# Designing a nanobody against a TIGR04076 family protein

The target is a TIGR04076 family protein from Clostridia, possibly a single domain of it: MARVIAEITEVRGSGQCSAGHRVGERFVFTQEKTPALCPWALGALLAPAAVLLNGGRFYWAEGDEPTLWACPDPDITVVFRLYREEE

The starting binder is a nanobody (VHH): QVQLVESGGGLVQAGGSLRLSCAASGRTSSIYLAGWFRQAPGKEREFVAVVRLKSGRTDYAHSVKGRFTISRDNAKNTVYLQMNSLKPEDTAVYYCAVVDLAGRRYYVLYWGQGTQVTVSS

Co-folded model of the target and the binder:
């Protein structure tokens, strides 16, 4: 079944994310479940994850190219790499 | 982690040619786009060219289009920049970069150390 992976590629800022998110962590979106993300990151990722889960593509990307998304925290910004997997 | 090592820079007369190489090592299976940026003295680093490693599709800064060609050799994990018809204003440090897409922008994940290109008149 199709799933969308959000992988943390960067944590910007001088501190730690209050939810404890770290570079290299992976989060899985499916049609039925969202992963355990802090609410701010979840809010930022829901729309792009839903697009990918339903077979959509972003107009700036080709094929299975990942796209980058960020949580809205301006102090400790977590950057996620999103891509679709078939499994 | 990905490491990028540039080579091929040097001094060349205006109108001449150079070929830059960038060898990638480490976790290269996660690389989807790679390219080149440059920084002239007293200026900000600027985009030069990018290639999509799967499709081979390219994008170029207006100032180099028609003169520079980016290509890749996926078997060698290497990206090349062929620079023809070089001008003094092409003088800069050239940086290899691995990028991801943040909307229409190229977000640099990893930088190389840079290689100097000097074009004399």
């Amino acid at each position: 079944m199709a799933r969308v992976i959000a992988e943390i590629t960067e944590v910007r800022g001088s501190g730690q994310c209050s939810a404890g998110h770290r570079v290299g962590e992976r989060f899985v979106f499916t049609q039925e479940k969202t992963p355990a993300l802090c609410p701010w990151a979840l809010g930022a990722l829901l729309a792009p994850a839903a697009v990918l889960l339903n077979g959509g593509r972003f107009y700036w990307a080709e094929g299975d190219e990942p796209t980058l998304w960020a949580c809205p925290d301006p102090d400790i910004t977590v950057v996620f790499r999103l891509y679709r997997e078939e499994e | 982690q990905v490491q990028l090592v540039e080579s091929g820079g040097g001094l060349v007369q205006a109108g001449g040619s150079l070929r830059l190489s960038c060898a990638a090592s480490g976790r290269t299976s996660s690389i989807y786009l790679a390219g080149w940026f440059r920084q002239a003295p007293g200026k900000e680093r600027e985009f030069v060219a990018v290639v999509r490693l799967k499709s081979g599709r390219t994008d170029y800064a207006h100032s180099v289009k028609g003169r520079f060609t980016i290509s890749r050799d996926n078997a060698k994990n290497t990206v090349y920049l062929q620079m023809n018809s070089l001008k003094p204003e092409d003088t800069a440090v050239y940086y290899c970069a691995v990028v991801d897409l943040a909307g229409r922008r190229y977000y640099v994940l990893y930088w190389g150390q840079g290689t100097q290109v000097t074009v004399s008149s």

Numbering runs sequentially along each chain and follows no antibody scheme. The target site combines strand residues (Thr9, Glu10, Arg12, Leu68, Val79, Arg81) with a loop stretching from Tyr59 to Pro66. That loop offers aromatic surface at Tyr59 and Trp60, and negative charge at Glu62, Asp64 and Glu65. The nanobody meets the site with its binding loops, CDR1, CDR2 and CDR3.

All structures and binding changes here are computed, and none has been checked by measurement. Each step mutates the working design, the best so far, and is compared with it.

## Step 1: Tyr32→Trp

With Tyr32→Trp in CDR1, predicted binding is essentially unchanged. The larger ring lies against the target's Asp64, Glu65 and Pro66, as tyrosine does. Elsewhere, salt bridges disappear between binder Arg27 and target Glu7, and between binder Lys54 and target Asp64. The starting design stays.

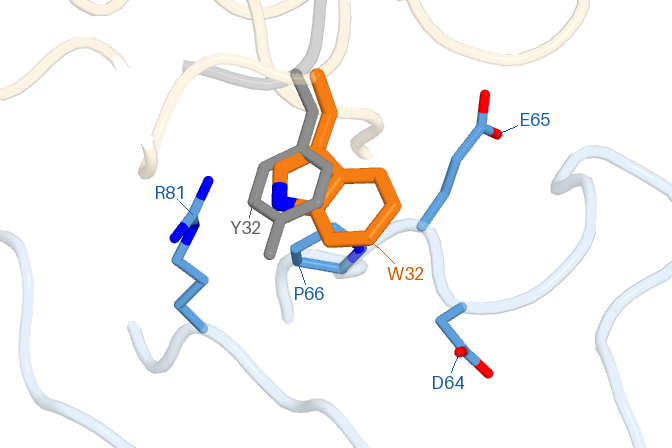
Tyr32→Trp beside target Asp64, Glu65, Pro66 and Arg81, with the old side chain gray, the new one orange and target residues blue. The close-ups each come from a single predicted structure, whose polar contacts are dashed; the text counts only contacts that most of the models share.

## Step 2: Arg52→Leu/Leu101→Trp

Arg52→Leu/Leu101→Trp makes the modelled interaction far weaker, and no reliable complex emerges. Arg52, in CDR2, forms salt bridges with the target's Glu62 and Glu65 and hydrogen-bonds to its Trp60 backbone; a leucine side chain can do neither. Leu101, in CDR3, nestles against target Trp60, Ala61 and Glu65, where tryptophan may be too bulky. Either mutation could be responsible, and both are dropped.

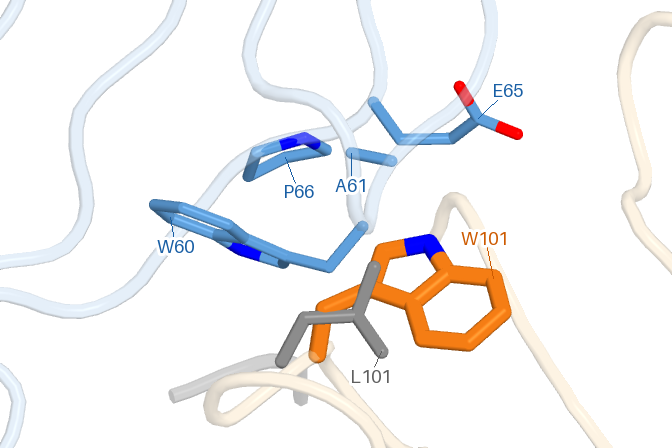
Leu101→Trp with target Trp60, Ala61, Glu65 and Pro66.

## Step 3: Leu101→Pro

Leu101→Pro improves predicted binding. Proline keeps the packing against the target's Trp60, Ala61 and Glu65, though the backbone hydrogen bond to its Leu68 is lost. Binder Tyr107 gains a hydrogen bond to target Thr9 and contact with Val79, while binder Arg52 and Arg104 stop packing against target Glu65 and Tyr59, respectively. Proline restricts the backbone, so it may hold CDR3 in a shape that suits the strands. This becomes the working design.

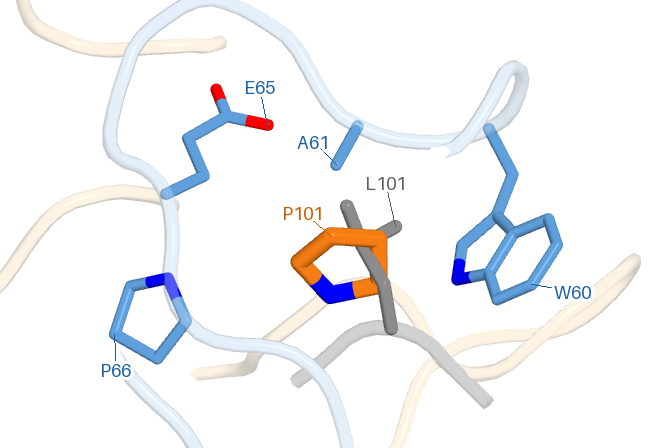
Leu101→Pro with target Trp60, Ala61, Glu65 and Pro66.

## Step 4: Tyr32→Phe/Pro101→Val

Tyr32→Phe/Pro101→Val underperforms badly in silico and cannot be placed on the target with confidence. Phenylalanine removes the hydroxyl from the ring beside the target's Asp64, Glu65 and Pro66. Valine replaces the rigid proline next to target Trp60 with a branched side chain. Their effects cannot be separated, and neither is kept.

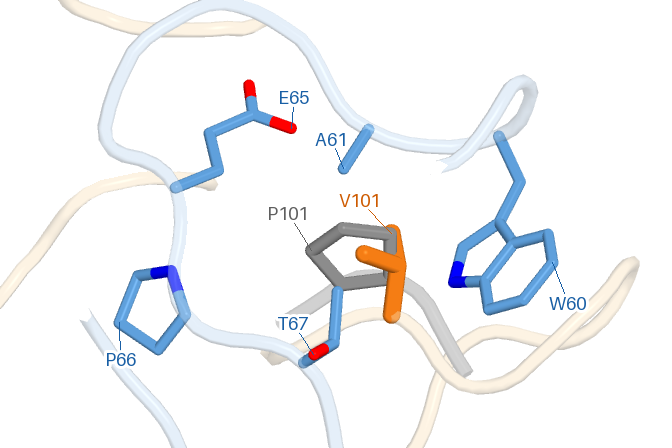
Pro101→Val with target Trp60, Ala61, Glu65, Pro66 and Thr67.

## Step 5: Ala102→Met/Gly103→Thr

The predicted effect of Ala102→Met/Gly103→Thr, in CDR3, is positive. Both old residues only graze the target's Trp60. Methionine does no more, but threonine now rests against it. Giving the aromatic residue a small side chain to lean on is a plausible source of the gain, although neither mutation is tested alone. Both join the working design.

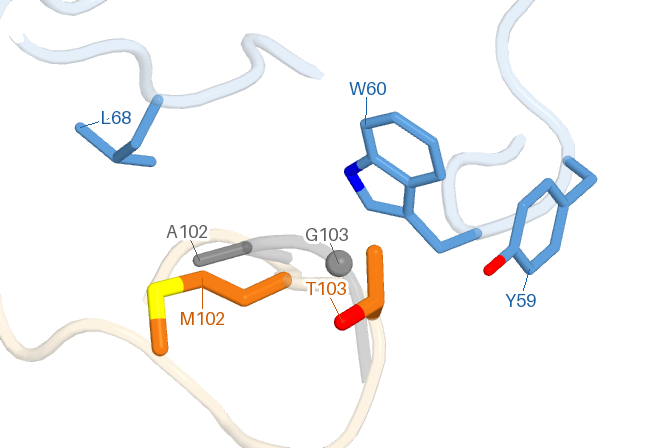
Ala102→Met/Gly103→Thr with target Tyr59, Trp60 and Leu68.

## Step 6: Tyr32→Trp/Arg57→His

Tyr32→Trp/Arg57→His has a roughly neutral predicted effect. The ring at binder position 32 stays on the target's Glu65 and Pro66 but leaves Asp64. In CDR2, histidine exchanges arginine's salt bridge to target Glu62 for a hydrogen bond, and binder Arg52 regains its packing against target Glu65. The working design stands.

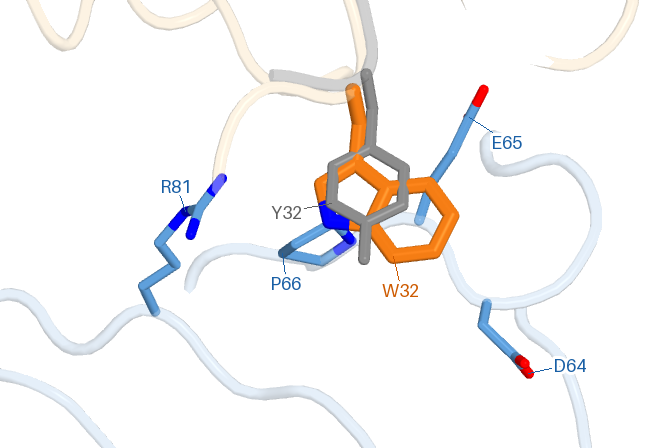
Tyr32→Trp with target Asp64, Glu65, Pro66 and Arg81.

## Step 7: Tyr32→Trp/Leu33→Ile

Tyr32→Trp/Leu33→Ile performs about as well as the working design in silico. Tryptophan covers the target's Asp64, Glu65 and Pro66 as before, and isoleucine takes over leucine's contact with Glu65. These CDR1 swaps preserve aromatic and aliphatic character, which probably explains why so little changes. Neither is adopted.

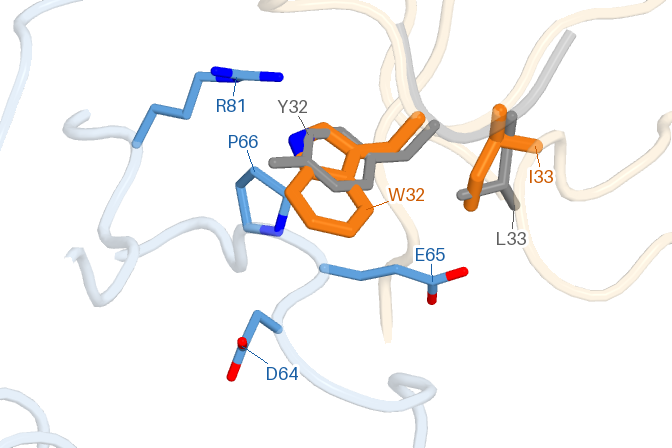
Tyr32→Trp/Leu33→Ile with target Asp64, Glu65, Pro66 and Arg81.

## Step 8: Ser30→Glu/Thr103→Phe

Ser30→Glu/Thr103→Phe is expected to hurt binding greatly. Position 30, in CDR1, keeps its backbone hydrogen bond to the target's Arg81, and phenylalanine reaches target Tyr59 as well as Trp60. The contacts therefore do not explain the loss. Extra negative charge near an acidic site, or strain from the large ring, might contribute. The pair is discarded.

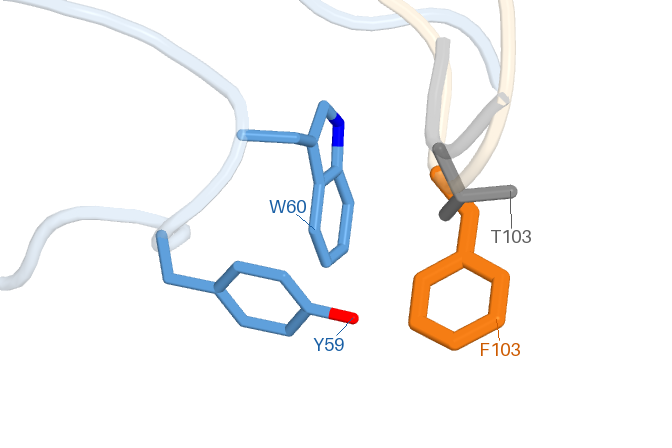
Thr103→Phe with target Tyr59 and Trp60.

## Step 9: Arg57→His

Arg57→His alone leaves predicted binding about where it was. Histidine still lies against the target's Glu62, with a hydrogen bond in place of the salt bridge. A polar partner seems sufficient here, even without a full positive charge. The working design retains Arg57.

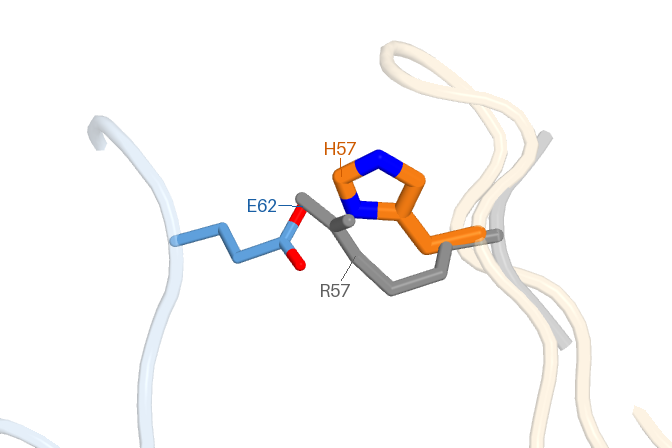
Arg57→His with target Glu62.

## Step 10: Arg52→Gly/Thr103→Ser

After Arg52→Gly/Thr103→Ser, the modelled interaction is much weaker and its geometry uncertain. Glycine removes the side chain that pairs with the target's Glu62 and Glu65, while serine trims a methyl group from the residue against its Trp60. The lost charge looks like the larger disturbance, but this pair cannot establish that. Neither goes forward.

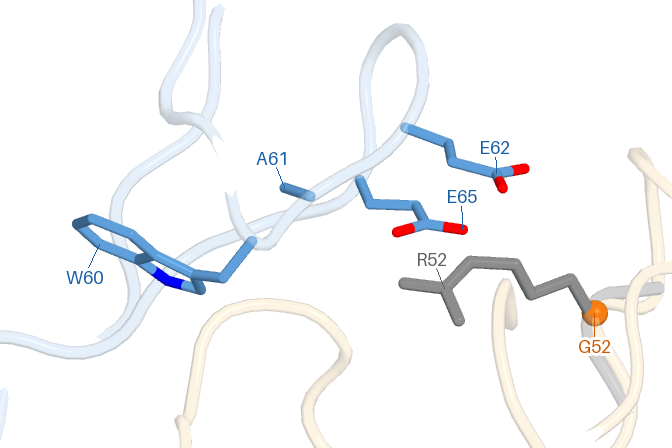
Arg52→Gly, laid onto the earlier design's pose, with target Trp60, Ala61, Glu62 and Glu65.

## Step 11: Arg52→Lys/Pro101→Ala

Arg52→Lys/Pro101→Ala sharply reduces predicted binding, leaving no dependable binding mode. Lysine retains the charge but lacks arginine's broad guanidinium group for spanning the target's Glu62 and Glu65. Alanine offers less surface to target Trp60 and Ala61, and frees the CDR3 backbone. Both are rejected, though lysine itself cannot be judged from this pair.

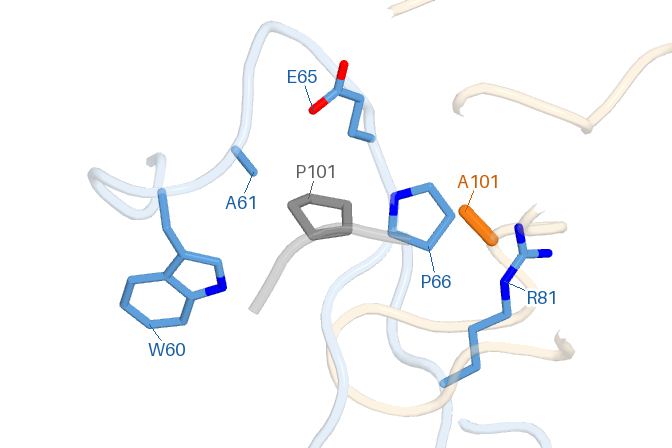
Pro101→Ala, laid onto the earlier design's pose, with target Trp60, Ala61, Glu65, Pro66 and Arg81.

## Step 12: Tyr32→Trp

Tyr32→Trp, now alone on the current working design, is expected neither to help nor to hurt. The ring keeps its contacts with the target's Asp64, Glu65 and Pro66 and extends to Arg81. Touching more of the target need not strengthen a modelled interaction, and Tyr32 stays.

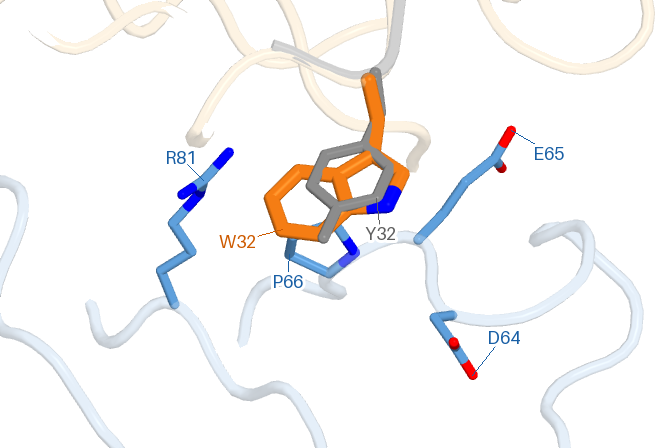
Tyr32→Trp with target Asp64, Glu65, Pro66 and Arg81.

## Step 13: Arg52→Leu

Arg52→Leu has a strongly negative predicted effect, and the complex is no longer modelled with confidence. This time the loss belongs to a single mutation. Leucine cannot form salt bridges with the target's Glu62 and Glu65, and probably leaves them without a suitable partner. It may also be enough to explain step 2. Arginine is retained.

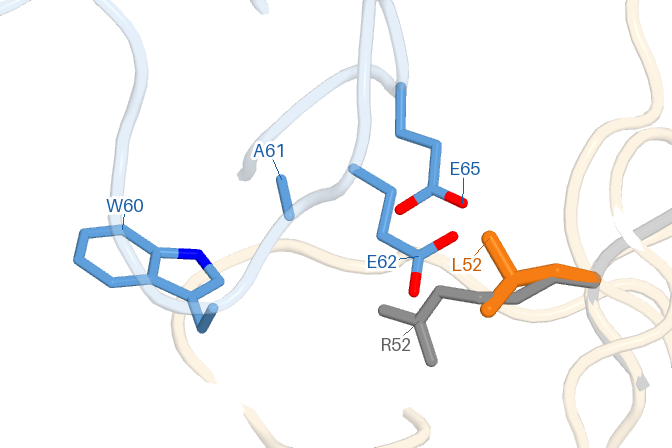
Arg52→Leu, laid onto the earlier design's pose, with target Trp60, Ala61, Glu62 and Glu65.

## Step 14: Leu33→Ser

With Leu33→Ser, the modelled interaction gets weaker. Leucine rests against the target's Glu65, whereas the short serine hardly reaches it. Since isoleucine is tolerated in step 7, nonpolar bulk seems useful here: even a glutamate has a hydrocarbon stem to pack against. Leu33 remains.

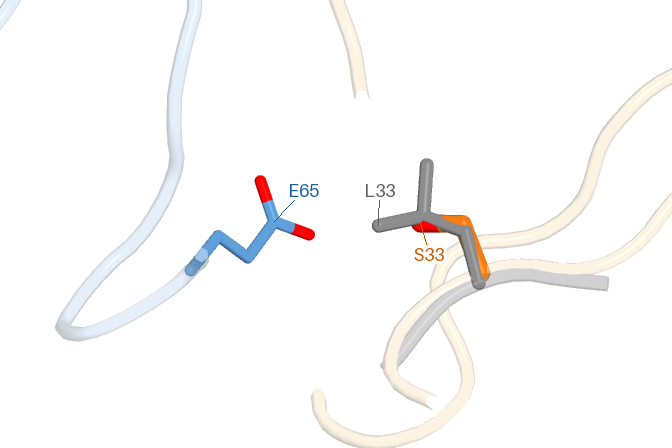
Leu33→Ser with target Glu65.

## Step 15: Leu33→His/Asp100→Glu

Leu33→His/Asp100→Glu underperforms by a wide margin in silico, with no convincing placement on the target. Histidine puts a polar ring where leucine meets the target's Glu65. Asp100, in CDR3, sits against target Pro66 and Leu68 and forms a salt bridge with Arg81; the longer glutamate may misplace that charge. The cause is unresolved, and both are set aside.

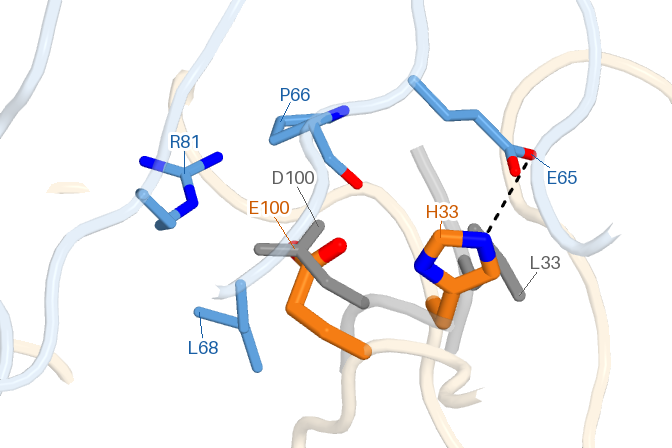
Leu33→His/Asp100→Glu with target Glu65, Pro66, Leu68 and Arg81.

## Step 16: Arg57→Tyr/Tyr107→Phe

Predicted binding falls steeply with Arg57→Tyr/Tyr107→Phe, and the binder's position becomes uncertain. Tyr107, in CDR3, hydrogen-bonds to the target's Thr9 and Glu10 and lies against Thr9, Leu68 and Val79. Phenylalanine keeps the ring but loses the hydroxyl. Tyrosine at 57 gives up the salt bridge to target Glu62, yet histidine does so without penalty, so the missing hydroxyl or the bulk at 57 is the likelier cause. Neither mutation is kept.

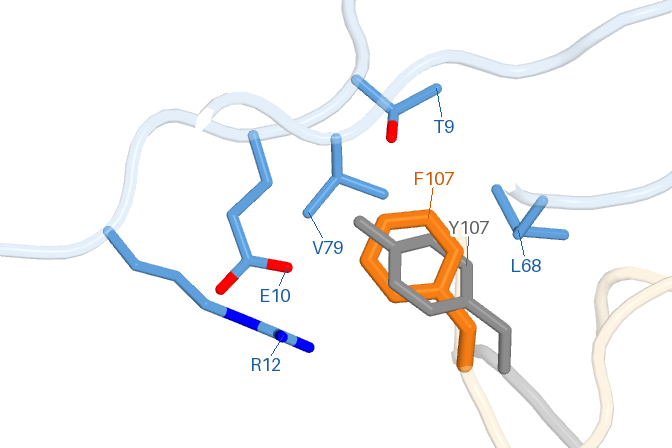
Tyr107→Phe, laid onto the earlier design's pose, with target Thr9, Glu10, Arg12, Leu68 and Val79.

## Step 17: Asp100→Trp/Pro101→Thr

Asp100→Trp/Pro101→Thr greatly weakens the modelled interaction and yields no trustworthy complex. Tryptophan removes the charge paired with the target's Arg81 and may crowd its Pro66 and Leu68. Threonine gives up proline's rigidity beside target Trp60. Either could suffice, and the working design is unchanged.

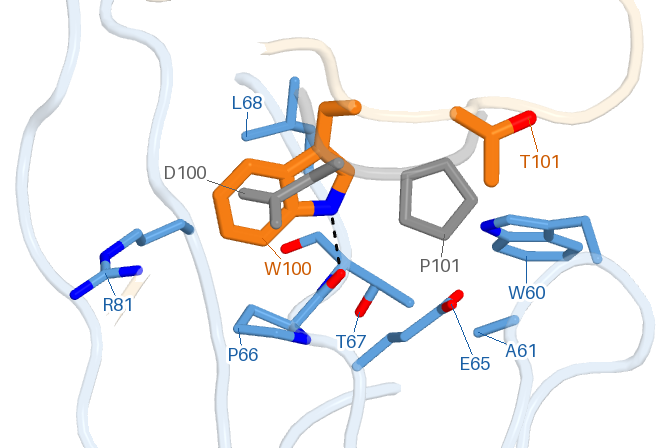
Asp100→Trp/Pro101→Thr with target Trp60, Ala61, Glu65, Pro66, Thr67, Leu68 and Arg81.

## Step 18: Arg27→Asn/Tyr32→Trp

Arg27→Asn/Tyr32→Trp outperforms the working design in silico. Position 27, in CDR1, makes no lasting target contact before or after, and tryptophan covers the target's Asp64, Glu65 and Pro66 as tyrosine does. Binder Arg52 regains packing against target Glu65, but that brings no gain in step 6. Since Tyr32→Trp alone is neutral in step 12, Asn27 appears to matter, by itself or with tryptophan, though the contacts do not show how. Both are carried forward.

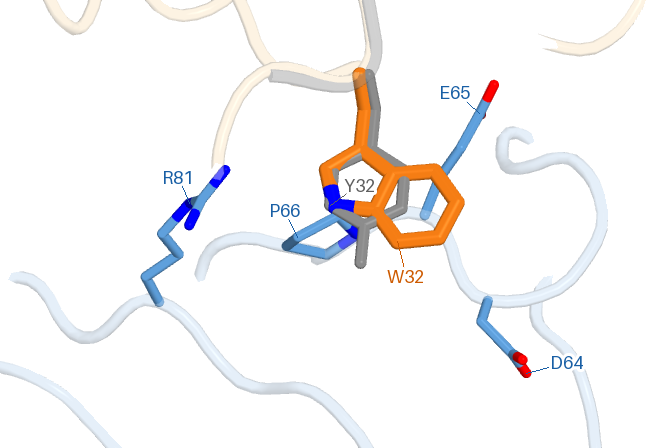
Tyr32→Trp with target Asp64, Glu65, Pro66 and Arg81.

## The resulting design

The best design carries Arg27→Asn/Tyr32→Trp/Leu101→Pro/Ala102→Met/Gly103→Thr: QVQLVESGGGLVQAGGSLRLSCAASGNTSSIWLAGWFRQAPGKEREFVAVVRLKSGRTDYAHSVKGRFTISRDNAKNTVYLQMNSLKPEDTAVYYCAVVDPMTRRYYVLYWGQGTQVTVSS

Its predicted binding is far better than that of the start, and the modelled interface is moderately confident.

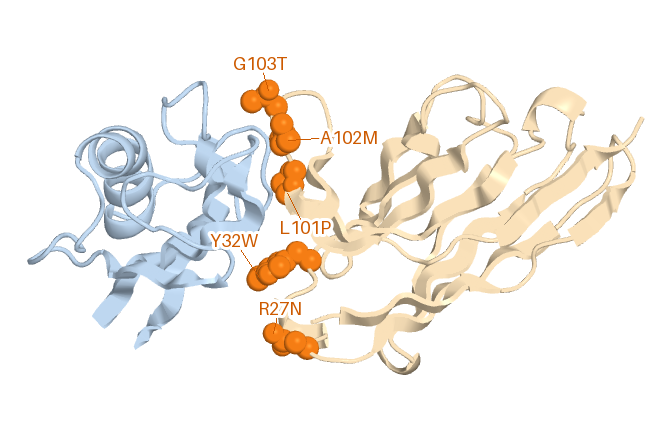
The final complex, with the target pale blue, the binder pale orange and side chains that differ from the start as orange spheres.

## What this target wants from a binder

At the target's acidic loop, the predictions favor arginine at binder position 52, paired with Glu62 and Glu65. Position 57 accepts arginine or histidine beside target Glu62, which binder Ser55 also hydrogen-bonds. In CDR1, they favor tyrosine or tryptophan at 32, with tryptophan ahead only alongside Asn27, and leucine or isoleucine at 33.

Against the target's Trp60, the favored CDR3 has proline at 101 and the Met102/Thr103 pair. On the strands, the final model pairs binder Asp100 with target Arg81, and uses the ring and hydroxyl of binder Tyr107 around target Thr9, Glu10, Leu68 and Val79. Binder Leu109 adds packing against target Thr9 and Arg81. Asp100 and Tyr107 look worth preserving, though neither is mutated alone.

The clearest things to avoid are leucine at binder position 52 and serine at 33. Replacing Pro101 or placing large aromatics at 100, 101 or 103 also accompanies large predicted losses, but always alongside another mutation, so those warnings are less certain.